The target is a DUF4878 domain-containing protein from Micromonosporaceae: MGRVPARLTIVAGAAWWRLQLGRVAAPGAAIVLALVAADYSWRLHVERRNAIEAAEAKTVLVAYLERVRNEDFDGAYLLLCSDVLESYSEAQHEEFLRTQPPLASFQLGEPQRQSSLEGTFLVYRAQLTSPDGASQVNSLAVALHSDHDPLVCDAPDWRK

The starting binder is a 119-residue nanobody: QVQLQESGGGLVQAGGSLRLSCAASGFTVSSYEMGWYRQAPGKEREFVAWINKDGSINYADSVKGRFTISRDNAKNTVYLQMNSLKPEDTAVYYCARIFRTPTRDYPYWGQGTQVTVSS

Structure prediction before any mutation:
Amino acid sequence: MGRVPARLTIVAGAAWWRLQLGRVAAPGAAIVLALVAADYSWRLHVERRNAIEAAEAKTVLVAYLERVRNEDFDGAYLLLCSDVLESYSEAQHEEFLRTQPPLASFQLGEPQRQSSLEGTFLVYRAQLTSPDGASQVNSLAVALHSDHDPLVCDAPDWRK
Amino acid sequence: QVQLQESGGGLVQAGGSLRLSCAASGFTVSSYEMGWYRQAPGKEREFVAWINKDGSINYADSVKGRFTISRDNAKNTVYLQMNSLKPEDTAVYYCARIFRTPTRDYPYWGQGTQVTVSS
């Protein structure tokens, strides 16, 4: 992609150019290359952070769905975000999941990043399959936090 | 332990006023969307007002200009000032803490307080 970084400054005046070069023996091309390299390095850093966050969120969601599949509802409940836990007791979570078809397998699509006043979420399209081969798609949200691991903010709901 | 305790309900004549209070514990009211909902007998619970953590406020059309939601962060309490009350305002009023995700909402409800407006 041939996008010019927003921090790249083209200086028209000779005085401004000489001020930029007063600490570097190299011509103006060296300063421009350094700014481009810094911007590229920062963009790679951001991409790596986003990929790490997505991998961590996926790991937690997979762990949650594996525990649901194995009927480890107590273990699945521990992976829910605190705001959901406060509105939704462990007994209610287990009772809800027992009214759903058993989970035989699942596949996750690529997440969509969404932000609001509540925070930043990764929303996964999850294809859920029961033992009889019936399949349904759910959207499942994982909350991202800067100070702790991601947590799942949904439960599968086949009724929808 | 999250708790919401509503108070201030009662019997009032049409045209009168009441102030409802929702005292919260176990969380900070300024960190969540807080709202008032009401449910008349035989009807579904309906939205009345909310105040969001950024201080933005919204009202149902039926109460605009008559009701005012407010928040006292030092007391961790949300209020609903209800003026010019009408018999159709008769309902159980619920305080709620609302957590919204991209996929669904997670309300935490108080126990409710009865408001009865006589003609």

The site combines a helical stretch bearing acidic D83 and E86, a hydrophobic patch around L117, F121 and V123, and a loop containing C153 and D154. The nanobody meets it mainly through CDR3. Residues are numbered sequentially along each chain, not by an antibody scheme.

All structures and outcomes here are computed, with no laboratory measurement. Each step mutates the running best, and only mutations that improve on it are carried forward.

## Step 1: R97E and Y108Q

Judged against the starting design, R97E with Y108Q confers greatly diminished predicted binding. In CDR3, R97 forms a salt bridge with target E86, while Y108 only grazes the helix. The variant cannot be placed reliably, but a glutamate facing E86 plausibly turns attraction into repulsion.

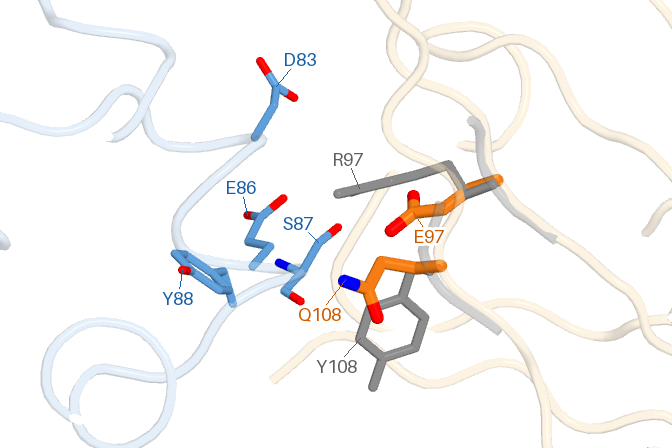
R97E and Y108Q overlaid on the earlier pose near target D83, E86 and S87, with old side chains gray, new ones orange and target residues blue. Dashes in these pictures mark polar contacts in a single prediction; the description keeps to bonds found in a majority of the models.

## Step 2: D54L and P107Y

Once D54L and P107Y are in the sequence, predicted affinity is higher. CDR2 position 54 still rests against target L117, now pairing two nonpolar side chains. In CDR3, Y107 gains a backbone hydrogen bond to target S87, which proline scarcely reaches. Either change could account for the gain, and both enter the running best.

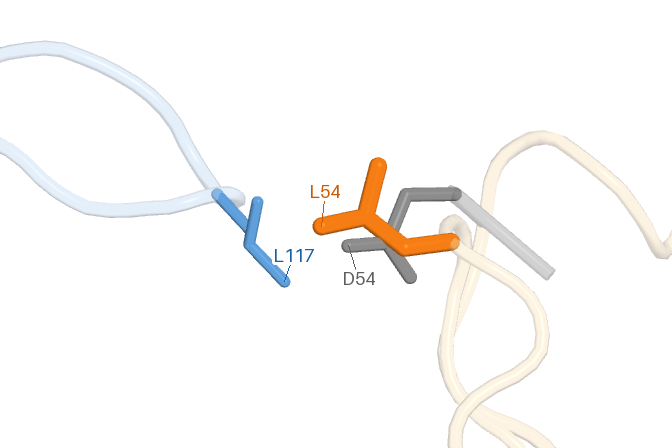
D54L beside target L117.

## Step 3: L54D and P102A

The L54D, P102A variant is predicted to engage the target far less strongly than the running best. It returns a charge beside target L117 and removes the CDR3 proline ring that nestles against target Q114, F121 and V123. Poorer nonpolar packing is a likely cause, although no dependable complex emerges.

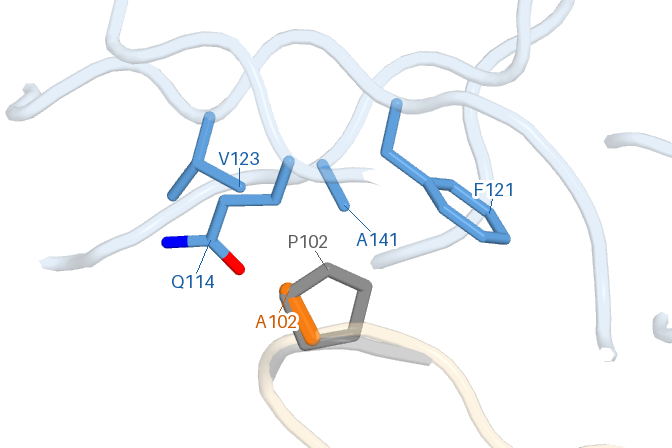
P102A beside target Q114, F121 and V123.

## Step 4: R97K and P102N

Against the running best, R97K with P102N sharply diminishes modelled binding and leaves the pose uncertain. Lysine keeps the charge facing target E86 but lacks arginine's forked hydrogen-bonding group. Asparagine brings a polar amide to target F121 and V123. Either mismatch could be responsible.

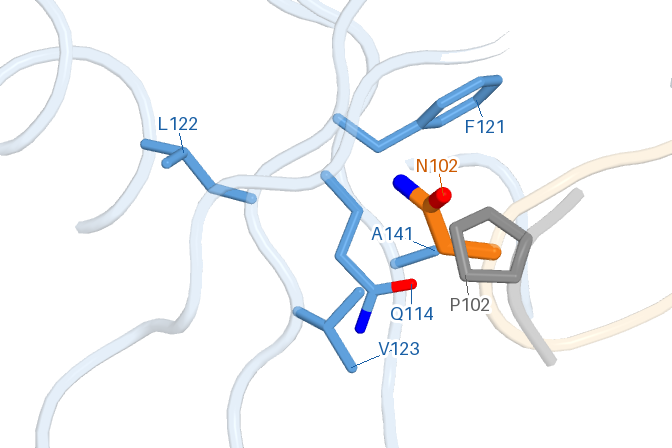
P102N overlaid on the earlier pose near target Q114, F121 and V123.

## Step 5: K53Y and R104Y

With K53Y and R104Y in place, expected affinity is much lower. In the running best, CDR2's K53 hydrogen-bonds to the backbone of target L117, and CDR3's R104 pairs with target D154. Tyrosine cannot supply that salt bridge, but without a reliable pose the cause remains open.

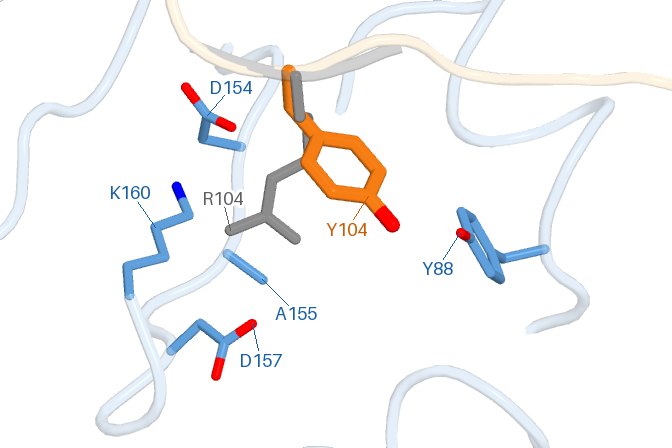
R104Y near target D154, A155, D157 and K160.

## Step 6: R100N and Y106I

The R100N, Y106I variant binds far less strongly in the prediction, with no settled orientation. Binder R100 makes little contact, whereas Y106 lies against target V84 and C153 and hydrogen-bonds to the C153 backbone. Isoleucine has neither ring nor hydroxyl, making it the more obvious suspect.

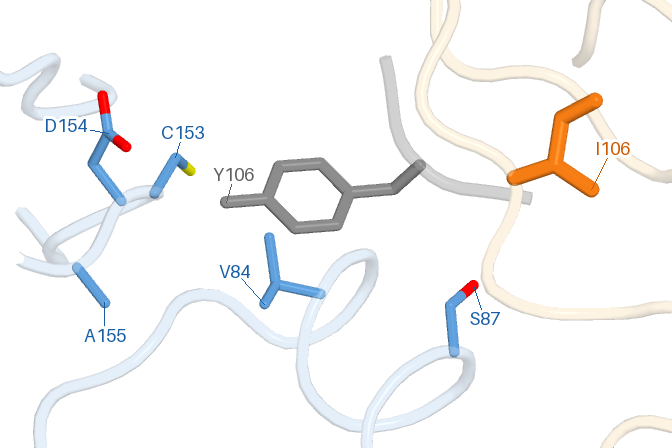
Y106I overlaid on the earlier pose near target V84 and C153.

## Step 7: R97H and T103F

Compared with the running best, R97H with T103F confers much weaker computed binding, and the complex is poorly defined. Histidine, shorter and mostly neutral, probably cannot sustain the bridge to target E86. Phenylalanine adds bulk beside target S139 and L140 and removes the CDR3 hydroxyl available to bond with target D154.

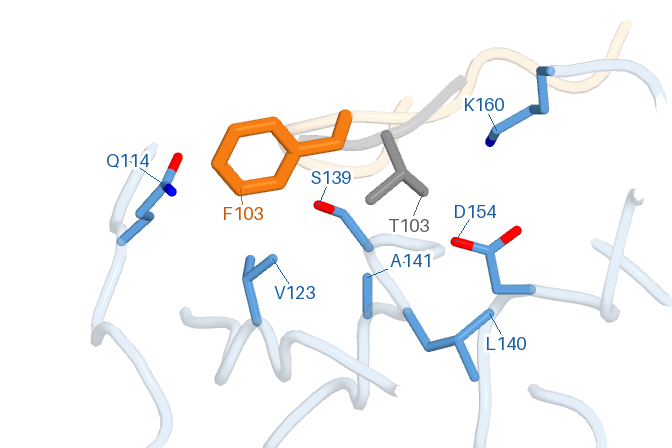
T103F overlaid on the earlier pose near target S139, L140 and D154.

## Step 8: P102L and Y108K

Once P102L and Y108K are introduced, predicted affinity falls steeply, and no trustworthy pose remains. Leucine is nonpolar, so the target's F121 patch may need proline's shape or rigidity. However, lysine also removes the ring that now leans on target E86, confounding the comparison.

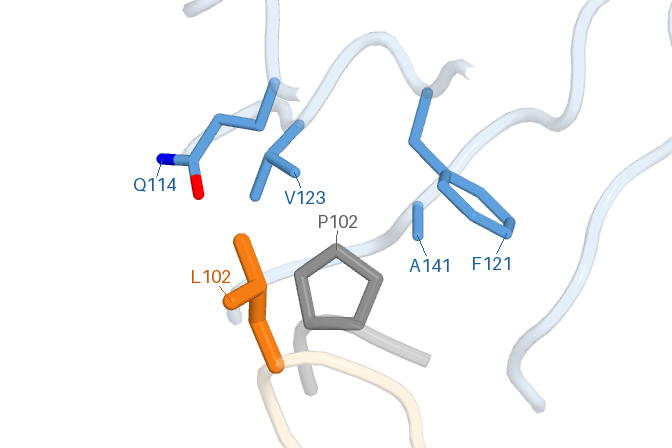
P102L beside target Q114, F121 and V123.

## Step 9: Y32R and Y108F

The Y32R, Y108F variant is predicted to engage the target more strongly than the running best. In CDR1, R32 replaces a hydrogen bond to target D83 with a salt bridge, and binder R97 now pairs with D83 too. F108 keeps the packing against target E86 without a hydroxyl.

Better charge pairing plausibly outweighs two apparent costs: binder N52 loses its packing against target L117, and binder E33 approaches the like charge of target E118. Both mutations are carried forward.

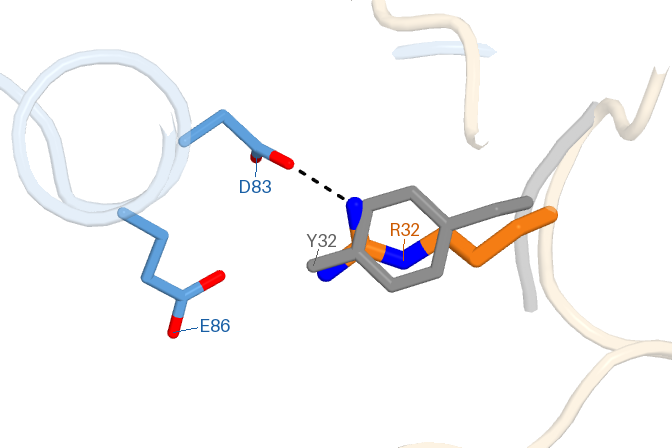
Y32R near target D83 and E86.

## Step 10: R32Y and Y106E

Judged against the new running best, R32Y with Y106E greatly diminishes predicted binding. Target D83 loses its salt bridges to binder positions 32 and 97. E106 merely brushes target Y88, giving up tyrosine's packing and its hydrogen bond to target C153. A carboxylate probably suits this acidic neighborhood poorly.

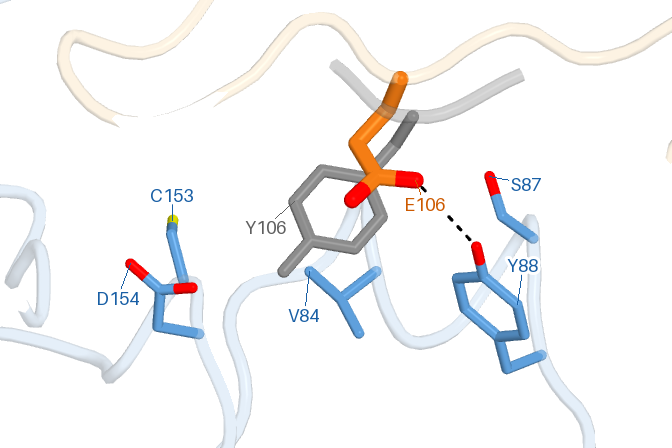
Y106E near target V84, Y88 and C153.

## Step 11: T103L and Y107L

With T103L and Y107L in the sequence, modelled affinity is lower. L103 spreads across target S139, L140 and A141 but forfeits the hydrogen bond to D154, while L107 loses the bond to target S87. Binder Y106 also switches its hydrogen bond from target C153 to D154. Extra packing apparently fails to compensate.

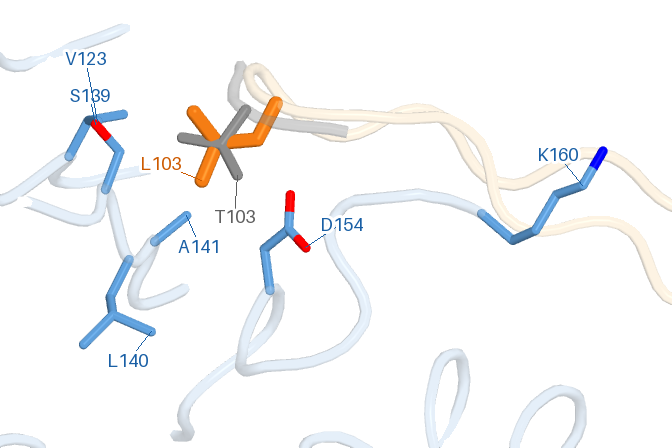
T103L near target S139, L140, A141 and D154.

## Step 12: Y106E and Y107Q

The Y106E, Y107Q variant is expected to bind far less strongly than the running best. Position 106 again loses its hold on target V84, Y88 and C153, and Q107 makes no lasting contact. Binder V2, F27 and R32 gain interactions with target E86 as F108 loses its own, suggesting a shifted, poorer fit.

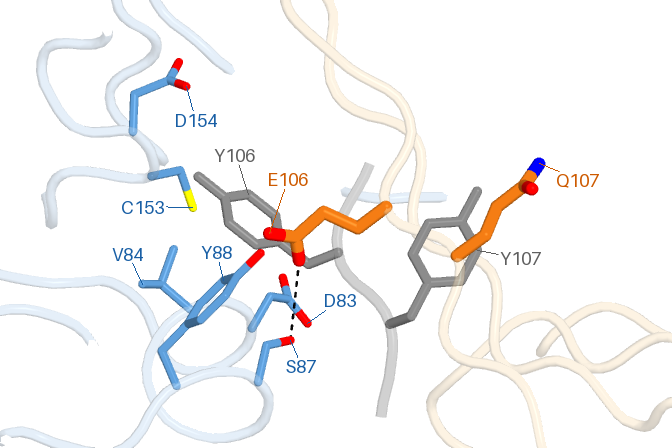
Y106E and Y107Q near target V84, S87, Y88 and C153.

## Step 13: R100V and P102R

Relative to the running best, R100V with P102R confers much poorer predicted binding. Valine replaces a peripheral arginine, while a long, charged side chain replaces the proline against target F121 and V123. Crowding there is plausible, though the variant's placement is too uncertain to show it.

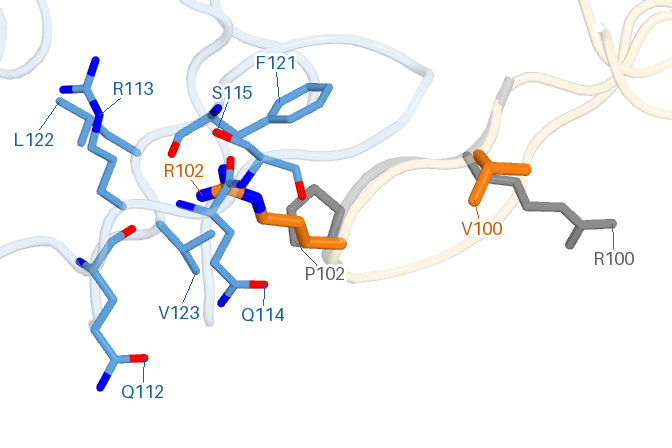
P102R and R100V overlaid on the earlier pose near target Q114, F121 and V123.

## Step 14: P102A and T103S

Once P102A and T103S are present, computed affinity is much lower. S103 preserves the hydrogen bond to target D154 and adds one to the S139 backbone, but A102 reaches only target V123. Binder T101 leaves target F121, and the salt bridges from binder R97 to D83 and R104 to D154 disappear. Proline may therefore help organize the whole loop.

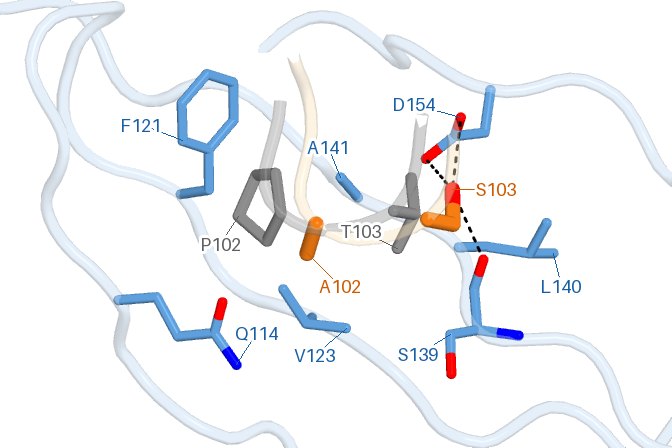
T103S and P102A near target F121, V123, S139 and D154.

## Step 15: R32Y and N52D

The R32Y, N52D variant engages the target less strongly in the prediction. CDR2 position 52 remains marginal beside target L117. Target D83 again loses its salt bridges, and binder Y107 loses its bond to target S87. A new bridge from binder K53 to target E118 seems insufficient to offset this.

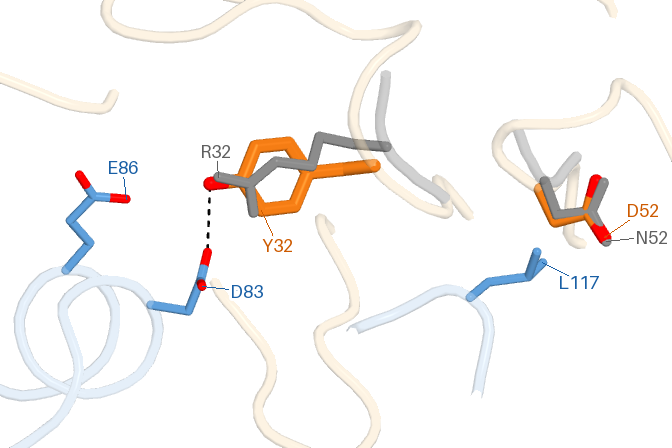
R32Y and N52D with target D83, E86 and L117.

## Step 16: R32Y and R100E

Against the running best, R32Y with R100E confers greatly reduced modelled binding. Y32 trades the salt bridge to target D83 for a hydrogen bond and packing. Position 100 only skims target E118 and F121 either way, so contacts explain the large drop poorly. Longer-range repulsion between E100 and the acidic site may contribute.

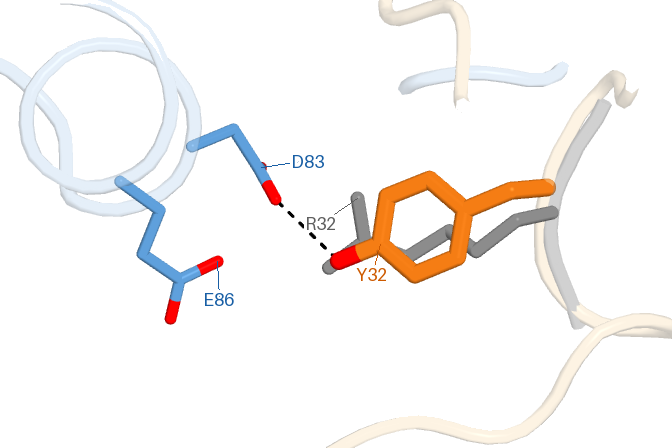
R32Y near target D83 and E86.

## Step 17: T103S and Y107D

With T103S and Y107D installed, expected affinity is far lower. S103 keeps its bond to target D154 and gains others to S139 and K160, but D107 disengages from target S87. Binder R97 loses target D83, T101 loses F121, and F108 loses E86. An aspartate near the acidic helix may unsettle the loop, although serine could share the blame.

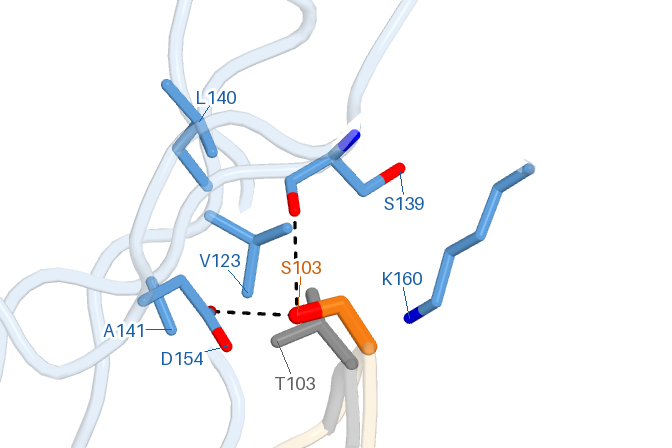
T103S near target S139, D154 and K160.

## Step 18: I98Q and F108A

The I98Q, F108A variant is predicted to engage the target far less strongly than the running best. Alanine is too short to reproduce the ring's packing against target E86. CDR3 position 98 hardly meets the target before or after, so any effect of glutamine may act through loop shape.

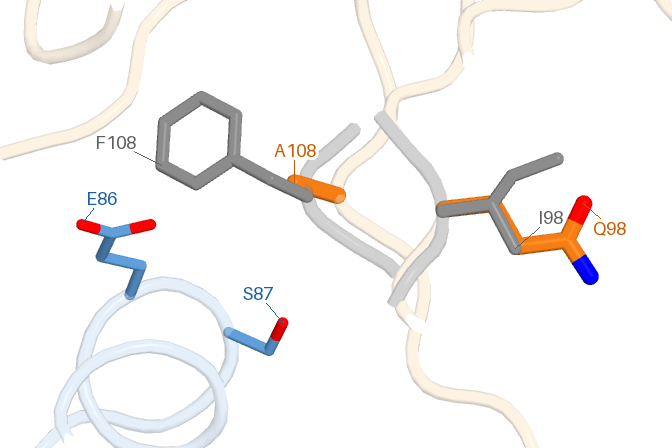
F108A and I98Q with target E86 and S87.

## What the predictions favor

The overall best comes from step 9 and carries Y32R, D54L, P107Y and Y108F: QVQLQESGGGLVQAGGSLRLSCAASGFTVSSREMGWYRQAPGKEREFVAWINKLGSINYADSVKGRFTISRDNAKNTVYLQMNSLKPEDTAVYYCARIFRTPTRDYYFWGQGTQVTVSS

It is predicted to bind better than the starting design, with moderate confidence in the modelled interface.

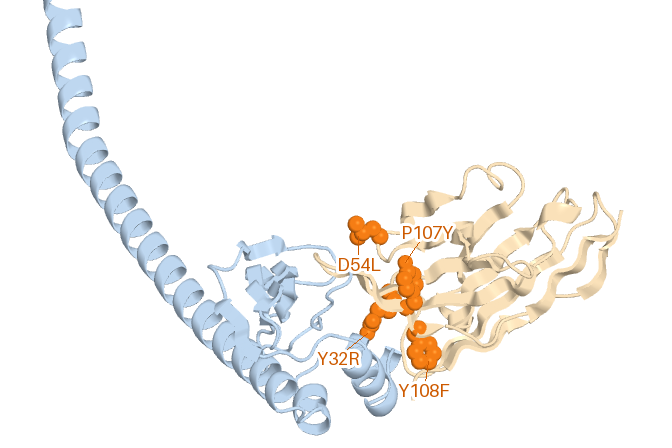
The whole final complex, with the target pale blue, the binder pale orange and side chains that differ from the start as orange spheres.

Because every step pairs two mutations, preferences at single positions are inferences. The predictions favor arginines at binder positions 32 and 97, facing target D83 and E86, and at 104, facing target D154 and D157. On the hydrophobic patch, they favor leucine at 54 against target L117 and proline at 102 against target F121 and V123. Binder F99 and T101 add packing there but are untested.

Elsewhere in CDR3, the favored residues are threonine at 103 for its hydrogen bond to target D154, tyrosine at 106 for its ring and hydroxyl near target C153, tyrosine at 107 beside target S87, and an aromatic ring at 108 against target E86. The predictions argue against replacing P102 or R97, enlarging position 103, stripping the rings from positions 106 to 108, or adding acidic side chains to CDR3.